The binder covers a surface of the NADP-dependent 3-hydroxy acid dehydrogenase YdfG, from unclassified Muribaculaceae, where a β-strand runs between helices and loops. The binder is a nanobody, numbered sequentially along its chain. All structures and effects described here come from a structural model: they are plausible predictions, not measurements.

Target sequence: MNILIIGATSGIGHCLWKYYVAKDHNVIVTGRRKELLENMAKNFPEHTHAILCDISHTKLLDNALASIIHKYGQIDLAIVCAGIGELNPNLDVETELSTLSVNVMGWANAVASIYRVFERQKSGHLVTVTSVQPSAIAY

Starting nanobody: QVQLVESGGGLVQSGDSLRLSCTASGRTDSIDKMGWYRQAPGKRRELVADISRGGSTDYADSVKGRFTISRDNTKDTVYLQMNSLKPEDTAVYYCNAGTDELLFNYWGKGTQVTVSS

Co-folded model of the target and the binder:
Amino acid sequence: MNILIIGATSGIGHCLWKYYVAKDHNVIVTGRRKELLENMAKNFPEHTHAILCDISHTKLLDNALASIIHKYGQIDLAIVCAGIGELNPNLDVETELSTLSVNVMGWANAVASIYRVFERQKSGHLVTVTSVQPSAIAY
Amino acid sequence: QVQLVESGGGLVQSGDSLRLSCTASGRTDSIDKMGWYRQAPGKRRELVADISRGGSTDYADSVKGRFTISRDNTKDTVYLQMNSLKPEDTAVYYCNAGTDELLFNYWGKGTQVTVSS
């Protein structure tokens, strides 16, 4: 399968990447952290296809998806992993709302872009995974 | 799009040297890193050496001191000088090129290197 994982450099997305490359699937990994993506591709070079992309930019994401389709053919499975929250030591509501807004907007943008790809393909499976870091709930 | 063409593989004896070359063509202006990976039968593909446009190099521990990577940016060509070859260096050697901005990777078709004892 050709599997796209958004948010693959940490958390559940990173675990899913390891799982699918171990089963010899082609895994396209995206994120904003260049060095982490490069290391993932160096460790499993046959099955890891890194793409540096900020999913909050609609045109960049659409261009990245078009390039993936051109190079690898179709996307069979897309997994959108978005981390919600960051450490908020002062429980600042505006900081917490800003973090959620950026992550939700990027998540929504990714889902919409992937849906358009699958609609053109007339195939594909979209899975979304949402997590909240413990520090975002701290009292 | 980037195309990669390797050359220089072959059958040699232990202690011999080989020089591999790989030329990139197409939209090469976005390429930052070029390098070599190898894959022996029954093993996963592993990094041998890479080199950035600026000349920064990285080597696998198993080849340090024996292999030297170099690059001609005017010809978009990377070279691997392999000295003191050992039977454990037997593998298919793949050229790799990575772009800087989107981190796309391109692969050559590979060239066989066989080192007999």

Each variant is compared with the parent, the best design up to that point. Substitutions always refer to the nanobody.

## K33P and D100T

Lys33 in CDR1 sits near the target's like-charged Lys42, and Asp100 in CDR3 forms a salt bridge with target Lys34. Does the K33P/D100T variant hold the target more tightly?

Prediction: Seemingly not; its grip loosens greatly. The model cannot place it reliably. Proline may distort CDR1, and threonine cannot form a salt bridge, but their effects are not separable here.

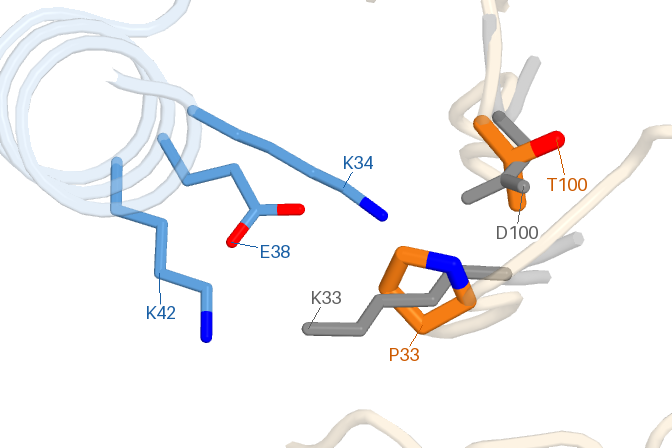
K33P and D100T with target Lys34, Glu38 and Lys42; close-ups show old side chains in gray, new ones in orange and target residues in blue. Dashes in these pictures mark polar contacts in a single prediction; some don't hold up in repeat predictions, and the text doesn't count them.

## S30I and D100K

Ser30 in CDR1 has no lasting contact, while Asp100 pairs with target Lys34. In which direction do you expect S30I/D100K to shift affinity?

Prediction: Neither; affinity is likely about unchanged, and the parent stays. Ile30 remains unengaged, Lys100 only grazes target Lys34 and Leu52, and binder Leu102 loses its backbone hydrogen bond to target Leu52. The Asp100 salt bridge appears dispensable.

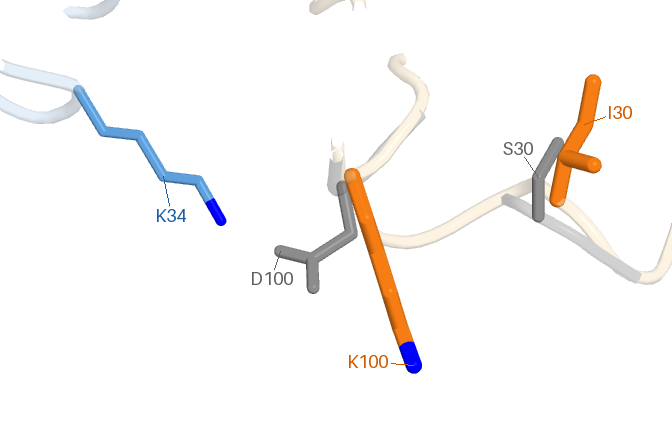
S30I and D100K with target Lys34.

## L102V and L103G

In CDR3, Leu102 bonds backbone to backbone with target Leu52, and Leu103 rests against target Lys34, Leu37, Glu38, Ala50 and Leu52. Does L102V/L103G retain, exceed or fall short of the parent's binding?

Prediction: It falls short, with no dependable binding geometry. Glycine probably empties a greasy niche and loosens the loop, though valine may contribute too.

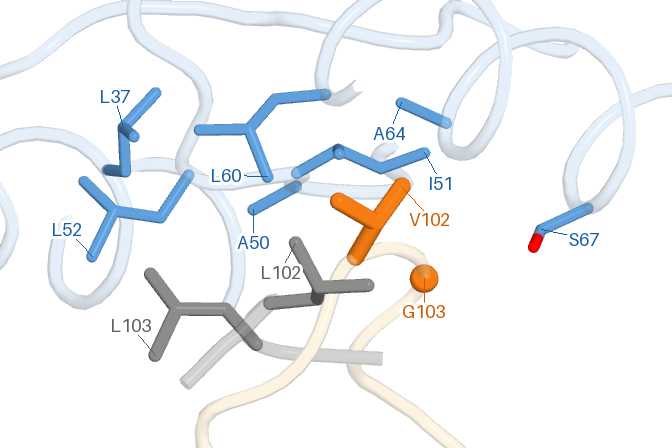
L102V and L103G overlaid on the parent's pose, with target Leu37, Ala50, Ile51 and Leu52.

## F104Q

Phe104 in CDR3 lies against target Ile51 and Ser67. Which way does affinity move with F104Q?

Prediction: Steeply downward. The model finds no convincing complex, suggesting that a polar amide is a poor replacement for hydrophobic contact here.

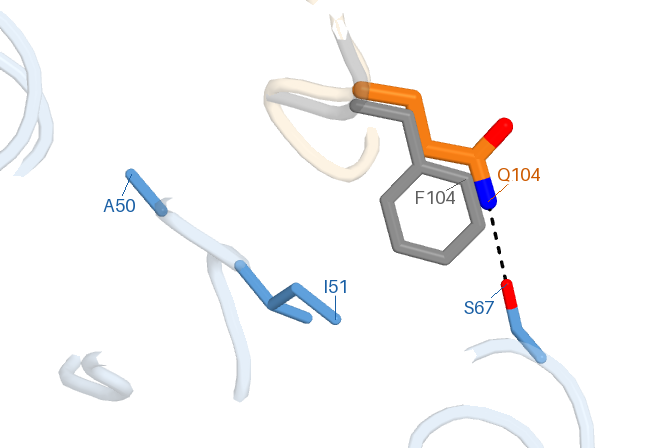
F104Q with target Ala50, Ile51 and Ser67.

## L103T

Leu103 fills the niche around target Leu37, Ala50 and Leu52. Should L103T be considered a gain-of-binding variant?

Prediction: No, it loses binding, and its placement is uncertain. Threonine is probably too short and polar to fill the niche.

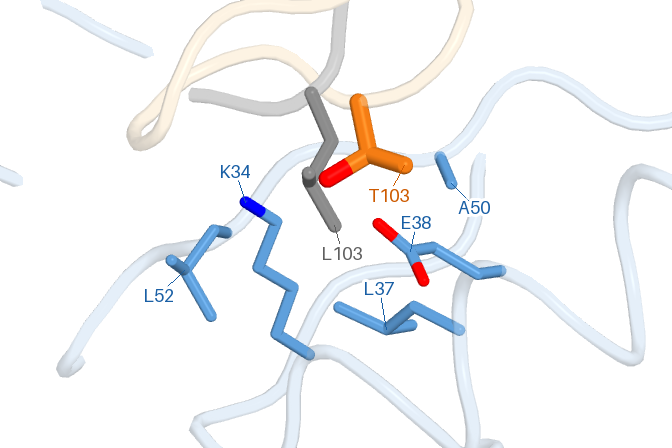
L103T with target Lys34, Leu37, Glu38, Ala50 and Leu52.

## F104L

The ring of Phe104 contacts target Ile51 and Ser67. Does the F104L variant grip the target more tightly?

Prediction: Seemingly yes, and it becomes the parent. Leu104 settles elsewhere, against target Ala41 and Lys42, and CDR3 shifts register. Binder Glu101 takes over the backbone bond to target Leu52, while Leu102 reaches target Ala64. Binder Leu103 leaves target Glu38 but bonds to the backbone of target Ala50. A smaller, still hydrophobic side chain may let the loop pair better with the target's strand.

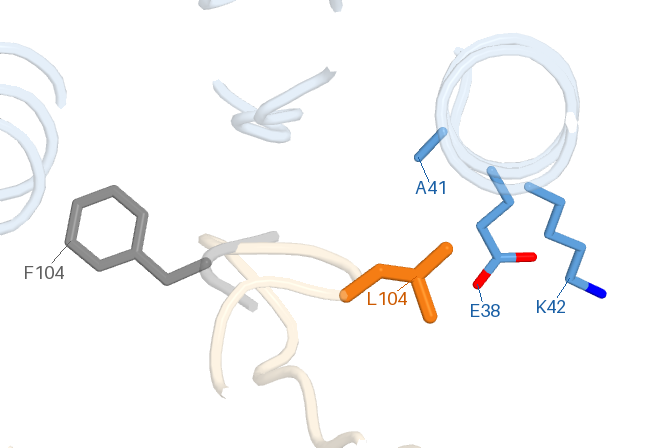
F104L with target Glu38, Ala41 and Lys42, the earlier binder overlaid on the variant's pose.

## D32E and N105D

Asp32 in CDR1 forms a salt bridge with target Lys34, and Asn105 in CDR3 makes a backbone hydrogen bond to target Lys71. How do you expect D32E/N105D to shift affinity?

Prediction: Downward; affinity likely drops sharply. No trustworthy pose emerges. Glutamate's extra length could misplace the bridge, or the charge at 105 could be costly to bury, but the cause is unresolved.

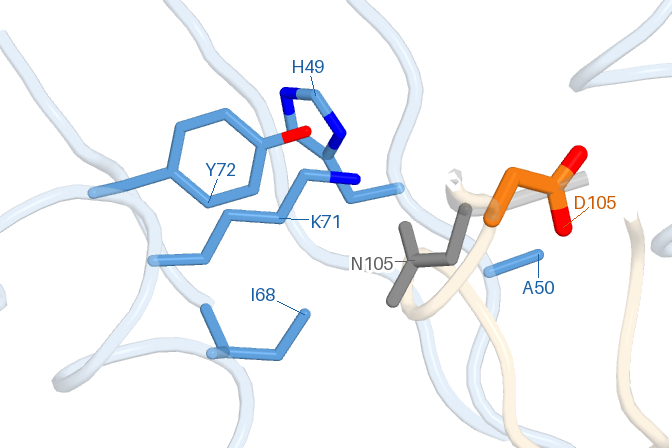
N105D overlaid on the parent's pose, with target Ile68, Lys71 and Tyr72.

## L103F and Y106L

Leu103 contacts target Lys34, Leu37, Ala50 and Leu52, while Tyr106 in CDR3 only brushes target Lys71. Does L103F/Y106L match, exceed or fall short of the parent's binding?

Prediction: It falls short. Phe103 keeps the backbone bond to target Ala50 but trades target Leu52 for Glu38, and Leu106 remains peripheral. Binder Leu104 gains target Pro45, while Leu102 leaves target Ala64. The ring may nudge the loop out of position, although Y106L could share responsibility.

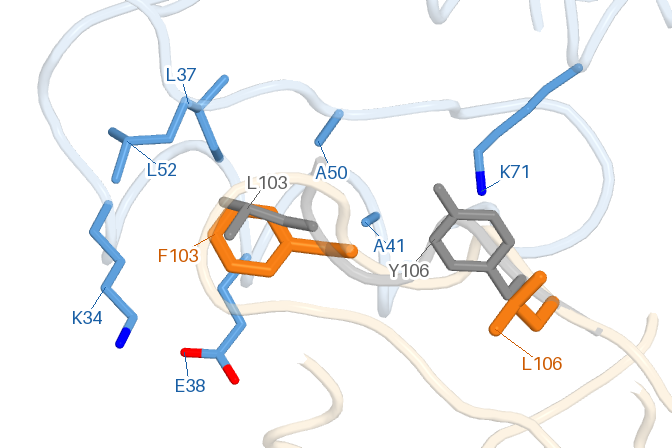
L103F and Y106L with target Leu37, Glu38, Ala50, Leu52 and Lys71.

## E101L and N105Y

Glu101 and Asn105 use their backbones to bond with target Leu52 and Lys71, respectively. Which direction does affinity move with E101L/N105Y?

Prediction: Strongly upward, making this the parent. Both bonds persist. Leu101 adds contact with target Cys53 and Ala64, while Tyr105 lies along target Ser67 and Lys71 and hydrogen-bonds to the Ser67 backbone. In the framework, Arg44 bonds to the backbone of target Ala22, and Arg45 pairs with target Glu46. Binder Leu103 trades target Lys34 for Glu38. Both new side chains plausibly help by burying more surface, in unknown proportions.

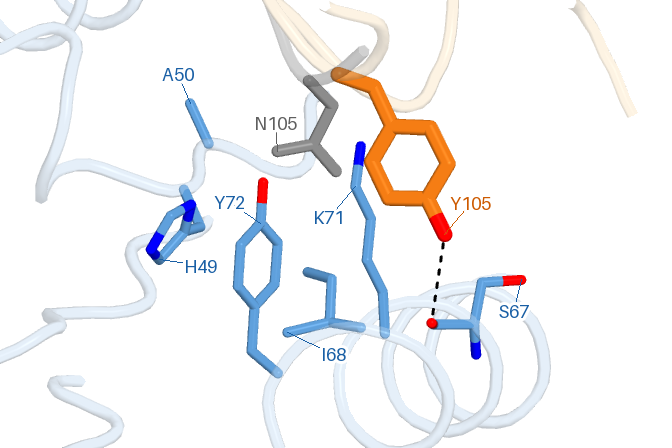
N105Y with target Ser67, Ile68, Lys71 and Tyr72.

## Y105I and Y106Q

Tyr105 engages target Ser67 and Lys71, and Tyr106 skims the same lysine. Is Y105I/Y106Q a gain-of-binding variant?

Prediction: No, it loses much binding. Ile105 keeps only the backbone bond to target Lys71, and Gln106 stays marginal. Binder Leu102 gains target Ile51, but Leu101 loses target Cys53 and Arg44 loses its bond to target Ala22. Removing the ring and hydroxyl at 105 is the likelier cause, though it is not tested alone.

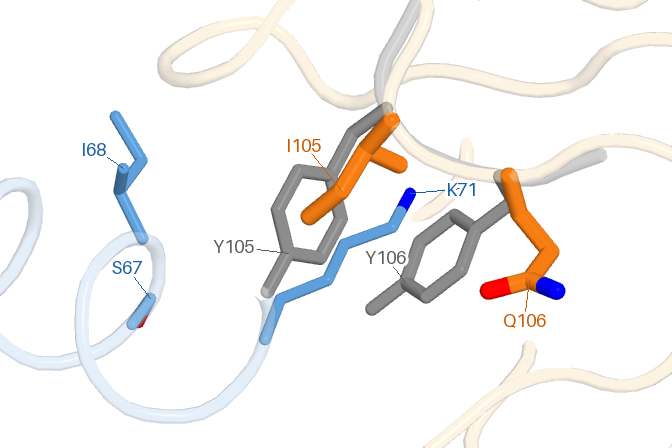
Y105I and Y106Q with target Ser67, Ile68 and Lys71.

## L102P

Leu102 nestles against target Ala64 and Ile68. Does the L102P variant hold on more tightly?

Prediction: Seemingly not; its grip loosens drastically, and the model cannot settle on a pose. Proline has less reach and constrains the backbone, probably disrupting the strand pairing on either side.

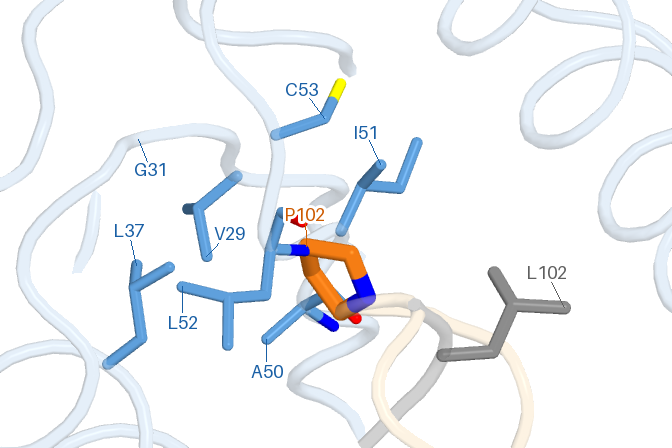
L102P overlaid on the parent's pose, with target Ala50, Ile51, Leu52 and Cys53.

## K33E

In this parent, Lys33 forms a salt bridge with target Glu38 while remaining near target Lys42. In which direction should K33E shift affinity?

Prediction: Downward; affinity likely falls steeply, with no reliable docking. Glutamate might suit target Lys42, but it would repel target Glu38 and crowd the binder's own nearby acidic residues.

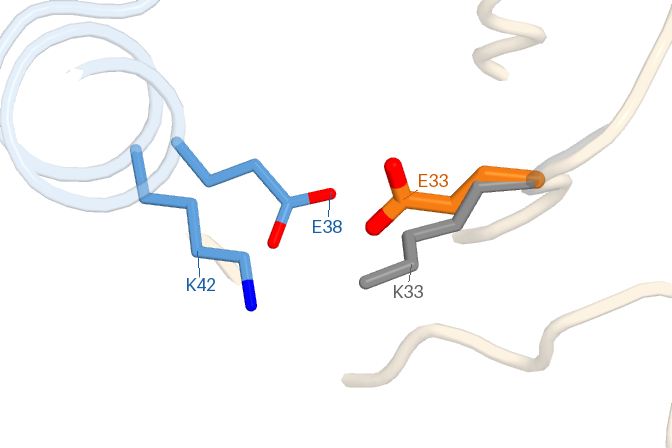
K33E overlaid on the parent's pose, with target Glu38 and Lys42.

## D50P

Asp50 in CDR2 forms a salt bridge with target Lys42. Does D50P retain, exceed or fall short of the parent's binding?

Prediction: It falls far short. Pro50 makes no stable contact, and binder Asp58 also loses its bridge to target Lys42, which now touches binder Leu47. Lost charge pairing probably matters, and proline may also strain the nanobody's strand.

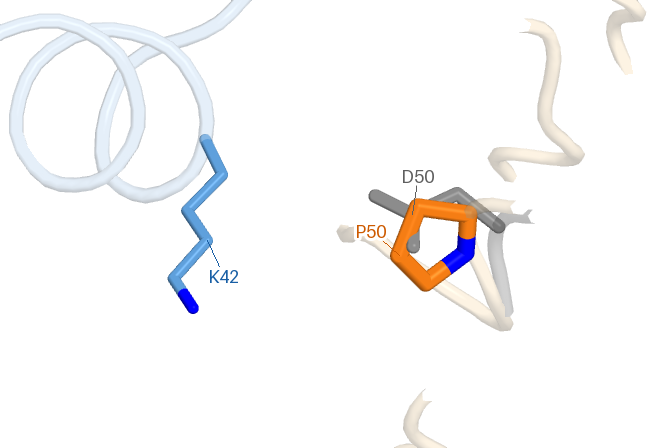
D50P with target Lys42.

## L101V and L102H

Leu101 bonds to target Leu52 and touches target Cys53 and Ala64; Leu102 touches target Ala64 and Ile68. Which way does affinity move with L101V/L102H?

Prediction: Far downward. Val101 scarcely reaches target Leu52, whose backbone bond passes to His102, and binder Tyr105 loses target Ser67. A shorter side chain beside a more polar one seems to let the loop slip out of register.

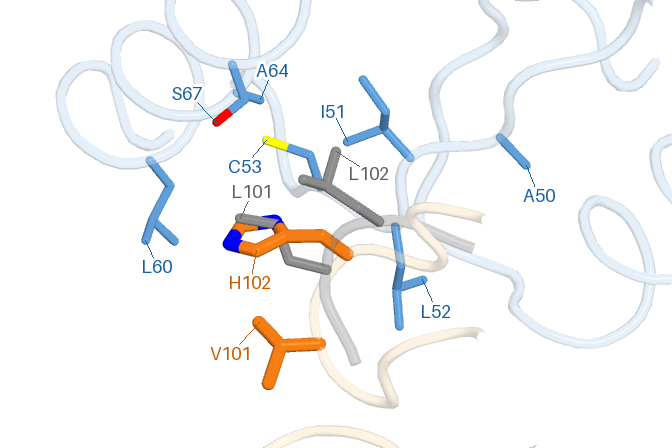
L101V and L102H with target Ile51, Leu52, Cys53, Ala64 and Ser67.

## L101V

Leu101 combines a backbone bond to target Leu52 with side-chain contact at target Cys53 and Ala64. Should L101V alone count as a gain-of-binding variant?

Prediction: No, it loses binding. The backbone bond survives, but those side-chain contacts vanish, as does framework Gln39's hydrogen bond to target Glu46. Valine apparently lacks leucine's reach. The milder loss suggests that His102 adds its own penalty in the preceding pair.

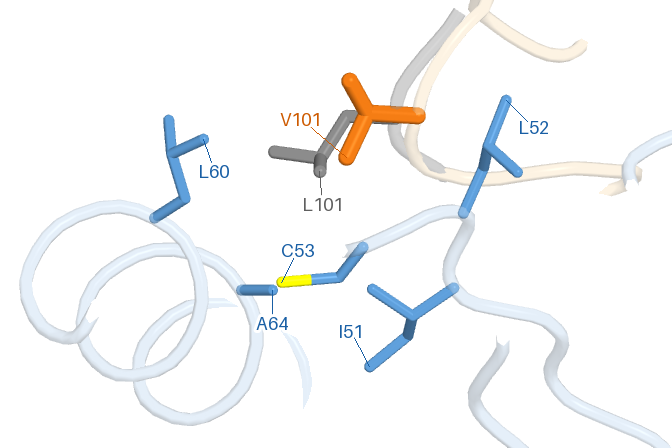
L101V with target Leu52, Cys53 and Ala64.

## L101I and L103A

Leu101 reaches target Cys53 and Ala64, while Leu103 contacts target Leu37, Glu38 and Ala50. Does the L101I/L103A variant grip more tightly?

Prediction: Seemingly not; its grip weakens greatly. Ile101 keeps only the backbone bond to target Leu52. Ala103 touches target Ile51 instead of leucine's partners and loses the backbone bond to target Ala50. Framework Gln39 loses its bond to target Glu46, and Arg44 its bonds to target Ala22 and Asp24. Isoleucine's branching and alanine's small size may both impair the fit.

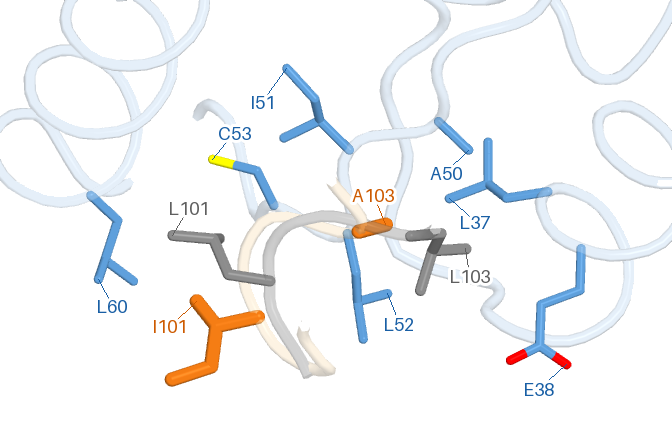
L101I and L103A with target Leu37, Glu38, Ala50, Leu52 and Cys53.

## What this target wants

The best design carries E101L, F104L and N105Y. Its interface is confidently modelled, and it is predicted to bind far better than the starting nanobody.

Final sequence: QVQLVESGGGLVQSGDSLRLSCTASGRTDSIDKMGWYRQAPGKRRELVADISRGGSTDYADSVKGRFTISRDNTKDTVYLQMNSLKPEDTAVYYCNAGTDLLLLYYWGKGTQVTVSS

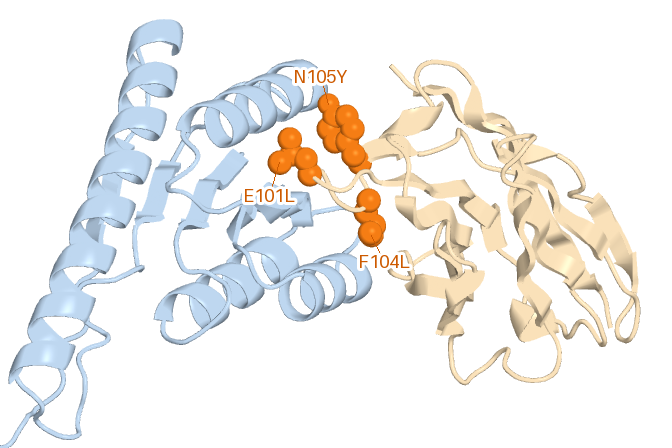
The final complex, with the target in pale blue, the binder in pale orange and side chains that differ from the start as orange spheres.

The predictions favor a hydrophobic CDR3 whose backbone pairs with target Ala50 and Leu52. Leucine suits binder positions 101 to 104: 101 reaches target Cys53 and Ala64, 102 meets Ala64 and Ile68, 103 fills the niche by Leu37, and 104 covers Ala41 and Pro45. Tyrosine at 105 offers a ring and a hydrogen bond beside target Ser67 and Lys71.

Around this core, they favor complementary charges: binder Lys33 opposite target Glu38, Asp50 and Asp58 opposite target Lys42, and, less certainly, Asp32 opposite target Lys34. The framework adds contacts around target Pro45 and Glu46.

They disfavor shortened, β-branched or polar replacements for the leucines, proline at 50 or 102, and an acid at 33. Extra bulk is no sure gain either, since designs with phenylalanine at 103 or 104 are predicted to bind less well than their leucine counterparts.